User: What surface does this antibody Fv cover on the carboxypeptidase regulatory-like domain-containing protein from Planctomycetia?

Target: MARPRARRAFGSAALAGCLALPGCAEELGPEAIPHTSATGVVLLSGRPVDRGWVELQPVDGTLGDLVSTRLRPDGTFRFERAPVGEVCVRLVDVPLGSTGAYWVFRNNSPIRRTTQSPPGPPMTIEVVEELMRYQKLKEGSR

Starting Fv: VH: QVQLVQSGAEVKKPGASVKVSCKAFGYTFTKYSMHWVRQAPGQGLEWVGWIIPFLNFTNYAQKFQGRVTMTRDTSISTAYMELSRLRSDDTAVYYCARSPILLADFSIWGQGTMVTVSS VL: DIQMTQSPSSVSASVGDRVTIACRASESVYSYLNWYQQRPGKAPQLLIYAASNLHSGVPSRFSGSGSGTDFTLTINSLQPEDFATYYCQQYYDSPVTFGGGTKLEIK

Structure prediction before any mutation:
């Protein structure tokens, strides 16, 4: 049960008075955020991961919102409208045998991929290889 | 030739500890998980736990938590299982078994190590 | 823990028979189920992985089927060397658990 706390409201004056002039409207205009299709496969020791979700979180200046899709029985996934650029790949509700490994790929995923337009080749995500990469990064940072 | 070779039979008194070794041959030791499974005489199979040698991650069945320690020495491709505070119902053949990491397909088994606990 | 129940606990059959062994999980394990054969005095050997896939070197008379909670191992045209105890095993969740075994005796 979350108890309400009497805290000072974080009511920073948001931008006020950015009144739209024709120039502002044109420069903020309907410039579409780029999207592309993206596909791939998630493998666990060479075997398709046949349940759970894949999320693509834009990172490093990539525009767009987080997107997610369900893994297919053959371990493949497809996004119709993925962000274009650098993304962090997270794995959600996948059948991993260890809560430690699950935590890595849900919360602190080291998996980075670049999506492109027109679409690039399918990405391959081998969980074992990504876990080994995570371990090396963790040892290097101390 | 992929194989797992375990240390020899042990006879122990109640309250003692035993450490069983499992040496891997013919494959890259750190590319697979190692599981330990035991079988009391005339009984079925019981999983004890696993270790991922590359990460030194372990996971133990709850009934062994606090009494079992799984370790490895990657320089000699050897996994170890130590079981402490032995009691007579720990009498069993203890197997090591290789699986793909984070799976439990026991495609390669050691020959087994008989551990007998008797007063 | 996910409990695995095998039936029958033992079966006697003749060479050439078809034998079916059932395995039931206390909750869904999807297709995360394996089958093993254990001959007397030997370590178990993997027969079937991921419910229905034949492990390398296993004769085609062995097959596995099922998903979720109900699984079946079938041995077509039973051979004398199939005298053994058979175990199912789930690996969907920790701890890994095995069925109680089915002892197959050749008449």
């Amino acid at each position: 049960m979350a108890r309400p706390r009497a805290r000072r409201a974080f009511g920073s004056a948001a931008l006020a008075g950015c009144l739209a002039l024709p120039g502002c409207a044109e420069e903020l205009g309907p410039e579409a955020i780029p999207h592309t299709s993206a596909t791939g496969v998630v493998l666990l020791s060479g075997r398709p991961v046949d349940r759970g979700w894949v999320e693509l979180q834009p990172v490093d200046g990539t525009l767009g919102d987080l997107v997610s899709t369900r893994l297919r029985p053959d371990g493949t996934f497809r996004f119709e409208r993925a962000p274009v650029g650098e993304v962090c790949v997270r794995l959600v509700d996948v059948p991993l045998g260890s809560t430690g490994a699950y935590w890595v790929f849900r919360n602190n995923s080291p998996i980075r991929r670049t999506t492109q337009s027109p679409p690039g080749p399918p990405m391959t995500i081998e969980v074992v290889e990504e876990l080994m990469r995570y371990q090396k990064l963790k040892e290097g940072s101390r | 030739q992929v194989q797992l070779v375990q240390s020899g039979a042990e006879v122990k008194k109640p309250g003692a500890s035993v450490k069983v070794s499992c040496k891997a041959f013919g494959y890259t030791f750190t590319k697979y998980s190692m599981h330990w499974v035991r079988q009391a005489p005339g009984q079925g199979l019981e999983w004890v736990g696993w270790i991922i040698p590359f990460l030194n991650f372990t996971n133990y069945a709850q009934k062994f938590q606090g009494r079992v320690t799984m370790t490895r020495d990657t320089s000699i491709s050897t996994a170890y299982m130590e079981l402490s505070r032995l009691r007579s119902d720990d009498t069993a053949v203890y197997y090591c078994a290789r699986s793909p990491i984070l799976l439990a397909d026991f495609s390669i088994w050691g020959q087994g190590t008989m551990v007998t606990v008797s007063s | 823990d996910i409990q695995m129940t095998q039936s029958p606990s033992s079966v006697s059959a003749s060479v050439g028979d078809r034998v079916t062994i059932a395995c039931r999980a206390s909750e869904s394990v999807y297709s995360y189920l394996n089958w093993y054969q254990q001959r007397p005095g030997k370590a178990p050997q993997l027969l079937i992985y991921a419910a229905s896939n034949l492990h390398s070197g296993v004769p085609s008379r062995f097959s596995g089927s099922g998903s979720g909670t109900d699984f079946t191992l079938t041995i077509n045209s039973l051979q004398p060397e199939d005298f053994a105890t058979y175990y199912c095993q789930q690996y969907y969740d920790s701890p890994v658990t095995f069925g109680g075994g089915t002892k197959l005796e050749i008449k």

Reply: It covers two loop stretches, L44 to R51 and P95 to S98, and a helix face bearing V128, L131, M132 and Q135. Numbering runs sequentially along each chain. Every structure here, and every gain, loss or neutral effect, is a computational estimate rather than a measurement.

User: What does heavy-chain D105G do?

Reply: D105, in CDR-H3, forms a salt bridge with target R47. The mutation is predicted to destabilize the complex. No reliable pose emerges, plausibly because glycine removes the charge pairing and loosens the loop.

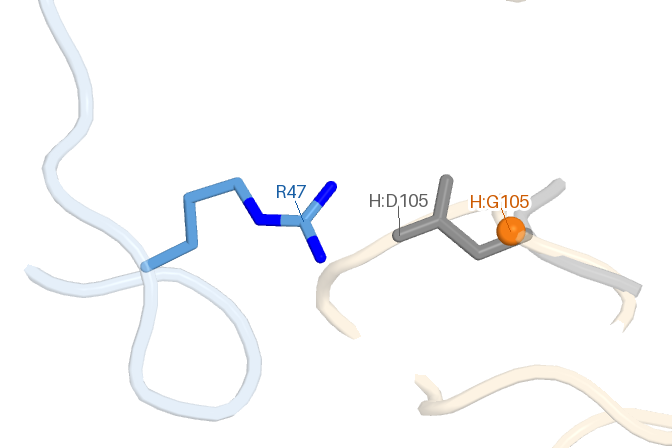
Heavy-chain D105G overlaid on the earlier pose near target R47, with the old side chain gray, the new orange and the target blue. Each close-up shows one of several predicted models, with close polar atoms joined by dashes; the text follows the consensus of the predictions, so the two can differ.

User: And heavy-chain L55N with light-chain V96F?

Reply: L55, in CDR-H2, touches target L131 and Q135; V96, in CDR-L3, has no steady contact. The pair is predicted to stabilize the complex and becomes the incumbent, the design later rounds build on. N55 keeps Q135, F96 reaches target G97, and heavy-chain F57 and N59 engage target G100 and the G97 backbone, respectively. The larger ring may fill a gap, though this round cannot apportion credit.

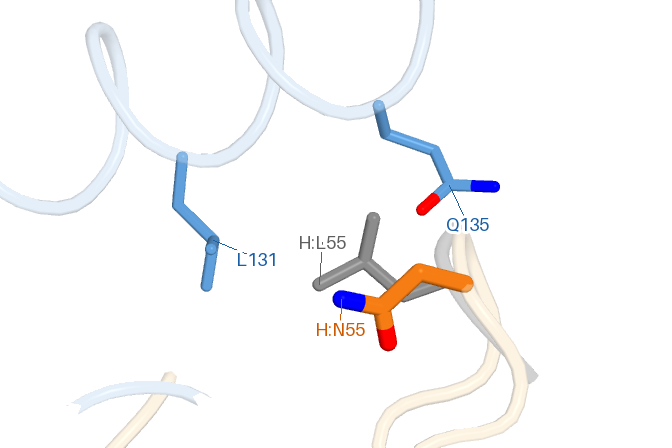
Heavy-chain L55N beside target L131 and Q135.

User: What about heavy-chain W50T/L103M with light-chain Y32L?

Reply: W50 contacts target G97 and S98; L103 covers target L44, S45 and R47; Y32 hydrogen-bonds to target D50 and touches P95. These mutations are predicted to destabilize the complex greatly. The pose becomes uncertain, perhaps from losing two hydrogen-bonding aromatics.

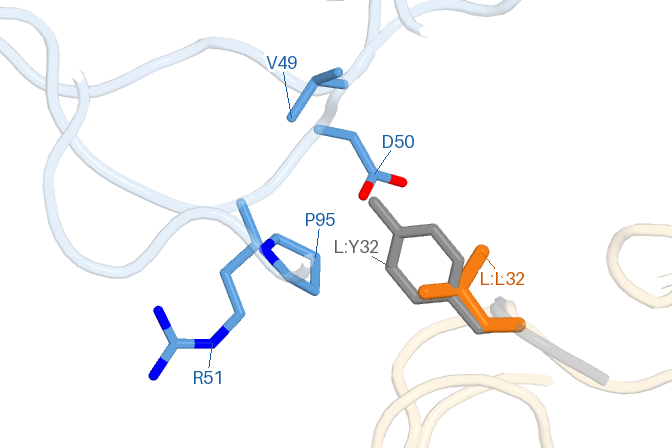
Light-chain Y32L overlaid on the earlier pose near target D50, R51 and P95.

User: Light-chain D93N?

Reply: This CDR-L3 aspartate has no lasting target contact, and predicted stability is essentially unchanged. Asparagine makes none either, suggesting the charge matters little. The incumbent stays.

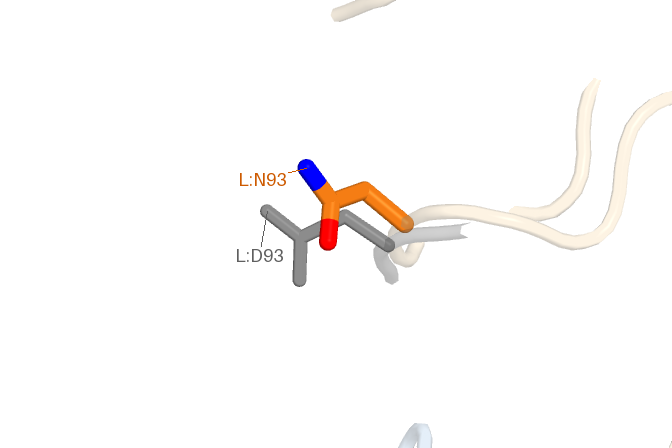
Light-chain D93N, with no target residue nearby.

User: Heavy-chain M34I?

Reply: M34, in CDR-H1, does not engage the target. The swap is predicted to be neutral and is dropped; isoleucine adds no contact.

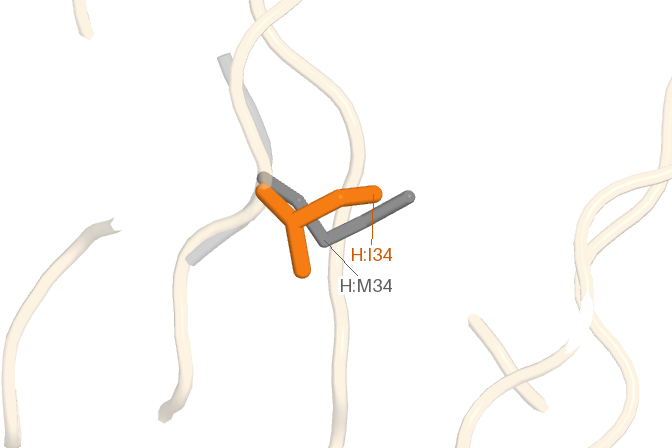
Heavy-chain M34I, with no target residue in range.

User: Light-chain H55Q?

Reply: H55, in CDR-L2, lacks a steady target partner. The complex is predicted to be about as stable as before. Glutamine finds no partner either and is not kept.

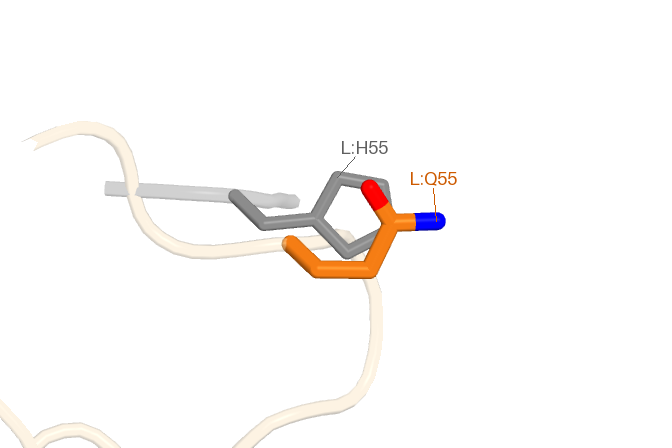
Light-chain H55Q, with no target residue close by.

User: What if light-chain H55Q accompanies heavy-chain I101T/A104G?

Reply: Only I101, in CDR-H3, contacts the target, touching V128 and making a backbone hydrogen bond with S45. The trio is predicted to stabilize the complex and becomes the incumbent. T101 retains both contacts; the others add none. Since H55Q alone is neutral, the CDR-H3 pair probably matters, perhaps through loop shape.

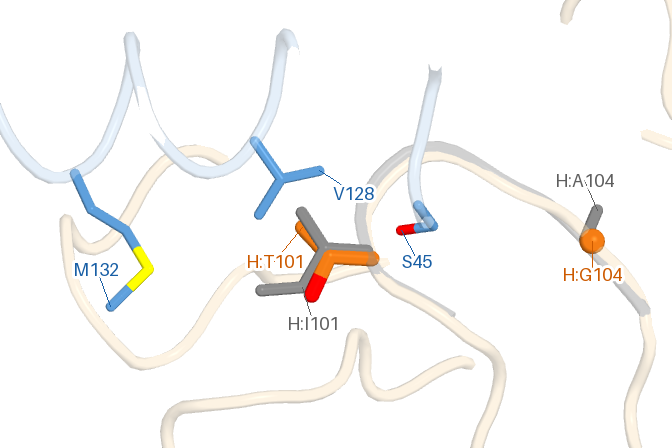
Heavy-chain I101T/A104G near target S45, V128 and M132.

User: How does heavy-chain N55I/N56G/S107D fare?

Reply: N55 touches target Q135; the others lack steady contacts. The combination is predicted to destabilize the complex sharply. I55 adds target L131, so the contacts do not explain the loss.

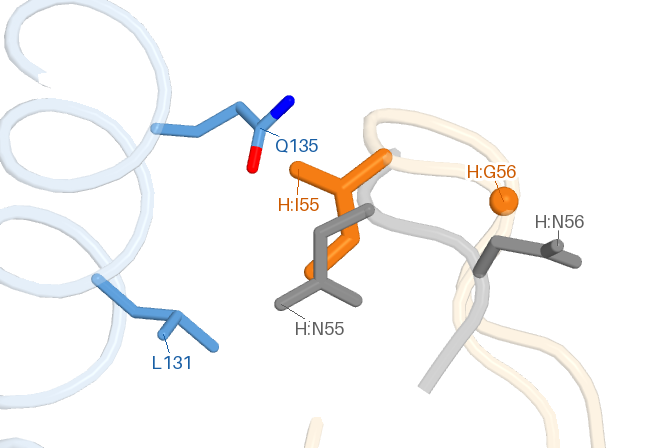
Heavy-chain N55I/N56G near target L131 and Q135.

User: Heavy-chain F54M/L103Y?

Reply: F54 lies against target L131, M132 and Q135, and L103 against target L44, S45 and R47. Strong destabilization is predicted, with no dependable pose. Methionine may cover the helix poorly, or tyrosine may crowd the loop.

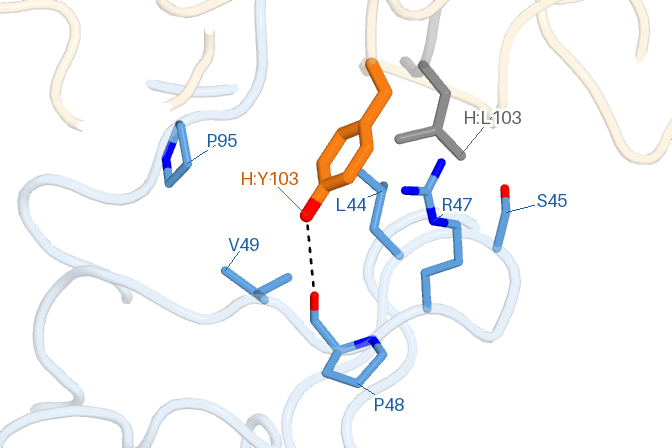
Heavy-chain L103Y near target L44, S45 and R47.

User: Heavy-chain T101I with light-chain Y32R?

Reply: T101 meets target S45 and V128; Y32, in CDR-L1, meets target D50 and P95. This pair is predicted to destabilize the complex. I101 keeps its contacts, while R32 trades the D50 hydrogen bond for one to the P95 backbone. Either mutation could be responsible.

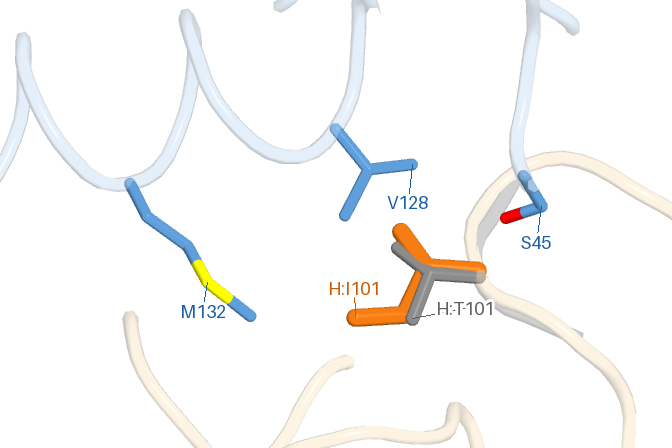
Heavy-chain T101I near target S45, V128 and M132.

User: Heavy-chain T101P with light-chain Y49T/Y92E?

Reply: T101 contacts target S45 and V128, while Y49 rests on target R47 and Y92 on target P95. The set is predicted to destabilize the complex severely. No trustworthy pose results; proline may distort the backbone, and two aromatic surfaces disappear.

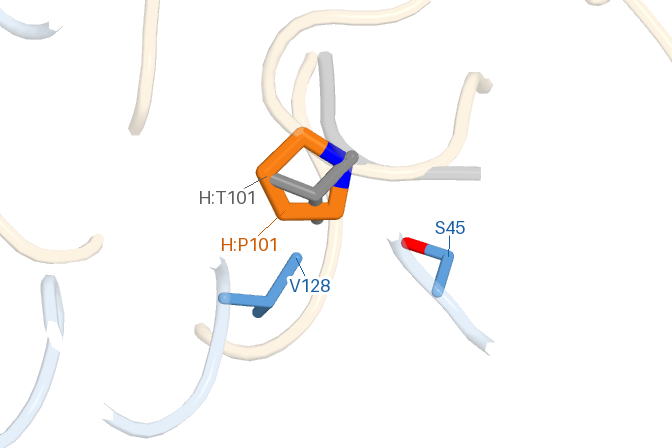
Heavy-chain T101P beside target S45 and V128.

User: Heavy-chain N55I/T101I with light-chain Q55H?

Reply: N55 touches target Q135, T101 target S45 and V128, and Q55 nothing consistently. Together the mutations are predicted to destabilize the complex. Those contacts persist and I55 gains target L131, leaving the cause unclear.

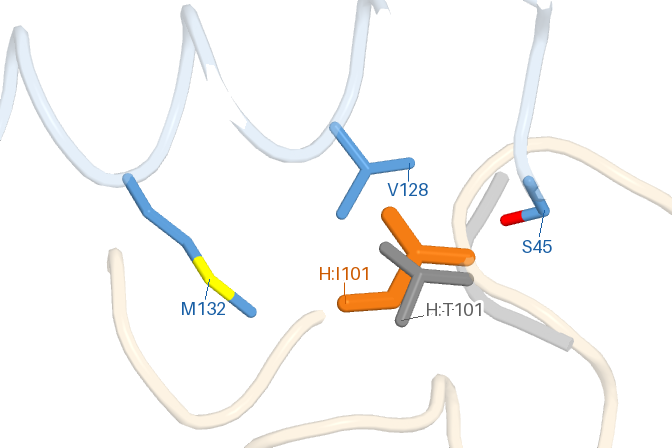
Heavy-chain T101I with target S45, V128 and M132.

User: Heavy-chain F106M?

Reply: F106, in CDR-H3, makes no steady target contact. The mutation is predicted to stabilize the complex and joins the incumbent. Methionine makes none either, but heavy-chain W50 gains packing against target G97, suggesting an indirect adjustment within the Fv.

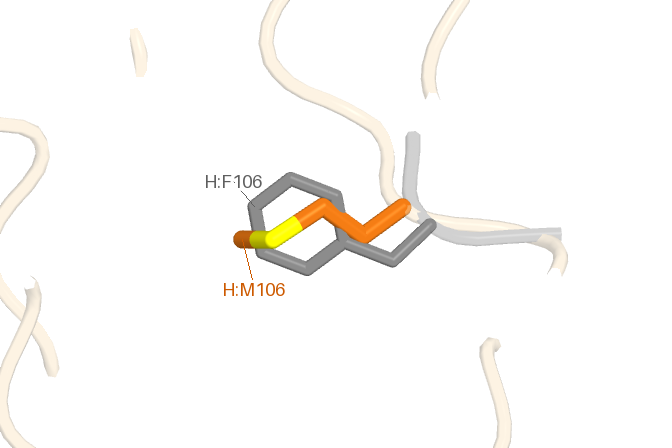
Heavy-chain F106M, with no target residue nearby.

User: And heavy-chain T101I alone?

Reply: T101 still meets target S45 and V128. Restoring isoleucine is predicted to destabilize the complex greatly. The contacts are unchanged and offer no explanation, but threonine's smaller, polar side chain may suit this site better.

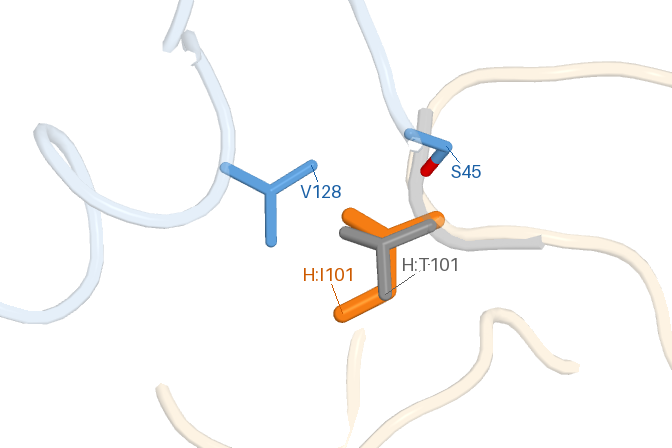
Heavy-chain T101I beside target S45 and V128.

User: Heavy-chain N59H with light-chain F96V?

Reply: N59, in CDR-H2, hydrogen-bonds to target T99, and F96 covers target G97. A large destabilization is predicted. H59 only grazes target S98, V96 loses contact, and heavy-chain W50 and F54 lose packing against target G97 and Q135, respectively. The hold on the G97 loop apparently slackens.

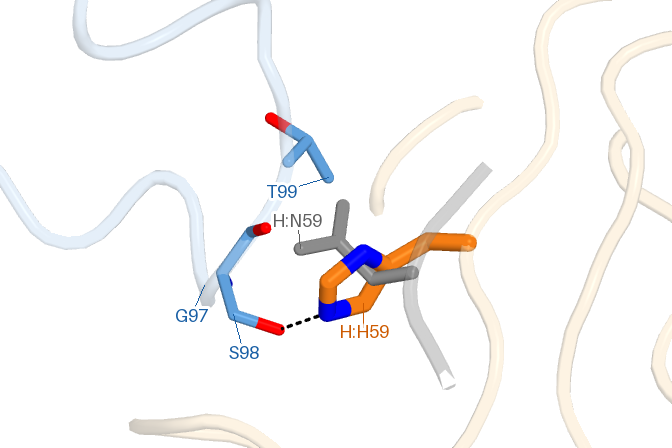
Heavy-chain N59H near target G97, S98 and T99.

User: Light-chain Y49R?

Reply: This framework tyrosine leans on target R47. Arginine is predicted to stabilize the complex and enters the incumbent. It still packs against R47 despite their like charges, while heavy-chain N59 gains target S98 and the T99 backbone, and light-chain S94 reaches target G97. A better fit there may outweigh the repulsion.

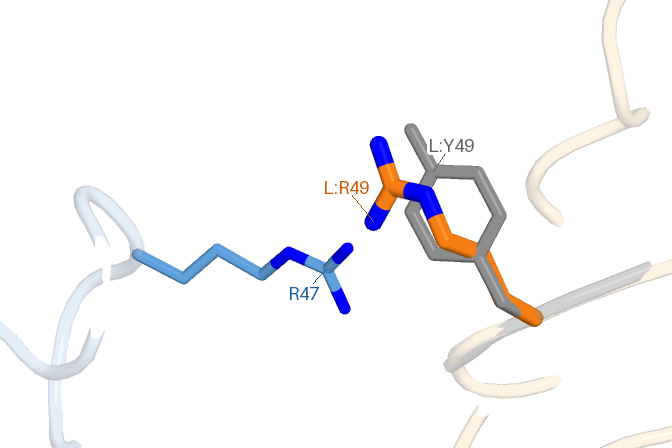
Light-chain Y49R beside target R47.

User: Light-chain F96V alone?

Reply: F96 sits against target G97. The reversal is predicted to destabilize the complex strongly. Valine loses that contact, heavy-chain N59 loses both hydrogen bonds to target T99, and light-chain R49 stops packing against target R47. Glycine leaves backbone exposed, and a ring lying against it probably steadies the wider interface.

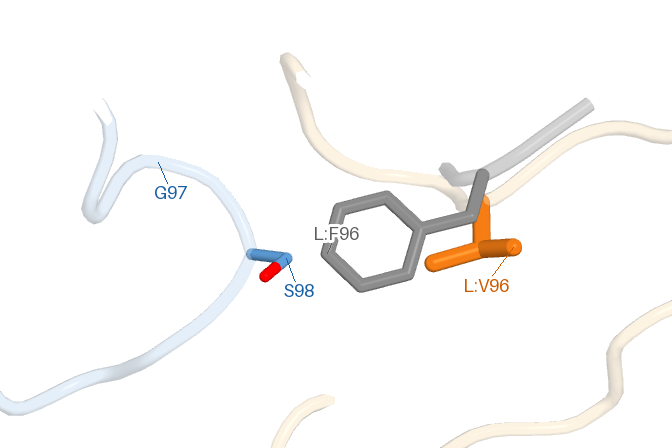
Light-chain F96V near target G97 and S98.

User: Which design is best overall?

Reply: The incumbent carrying heavy-chain L55N/I101T/A104G/F106M and light-chain Y49R/H55Q/V96F is predicted to form a far more stable complex than the start, with a confidently modelled interface.

Its sequence: VH: QVQLVQSGAEVKKPGASVKVSCKAFGYTFTKYSMHWVRQAPGQGLEWVGWIIPFNNFTNYAQKFQGRVTMTRDTSISTAYMELSRLRSDDTAVYYCARSPTLLGDMSIWGQGTMVTVSS VL: DIQMTQSPSSVSASVGDRVTIACRASESVYSYLNWYQQRPGKAPQLLIRAASNLQSGVPSRFSGSGSGTDFTLTINSLQPEDFATYYCQQYYDSPFTFGGGTKLEIK

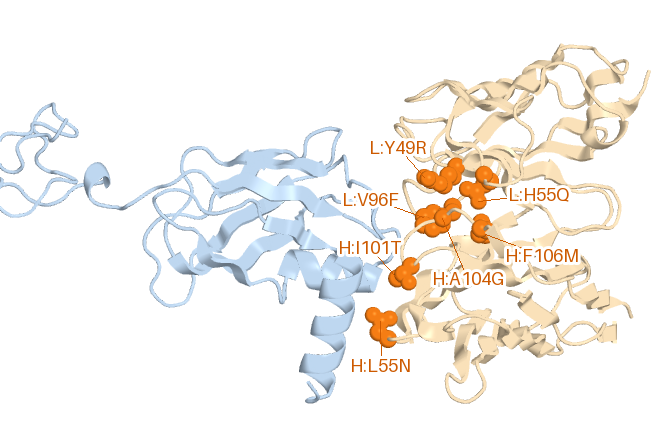
The whole complex, with the target pale blue, the binder pale orange and side chains that differ from the start as orange spheres.

User: What does this target want from a binder?

Reply: The predictions favor aromatics against target G97, from light-chain F96 and heavy-chain W50, with heavy-chain N59 hydrogen-bonding to target T99. On the helices, they retain heavy-chain F54 against target L131 and M132, and heavy-chain F57 against target G100, A101 and V104.

Around target R47, they favor acidic heavy-chain D105 and light-chain arginine over tyrosine at 49. Heavy-chain L103 and light-chain Y32 look worth keeping, though neither is changed alone. In CDR-H3, they prefer small, polar threonine at 101 and, away from the target, methionine at 106.

They argue against removing the heavy-chain D105 charge, shrinking light-chain F96, or putting isoleucine at heavy-chain 101 and, less certainly, heavy-chain 55. Extra hydrophobic contact does not by itself guarantee greater predicted stability.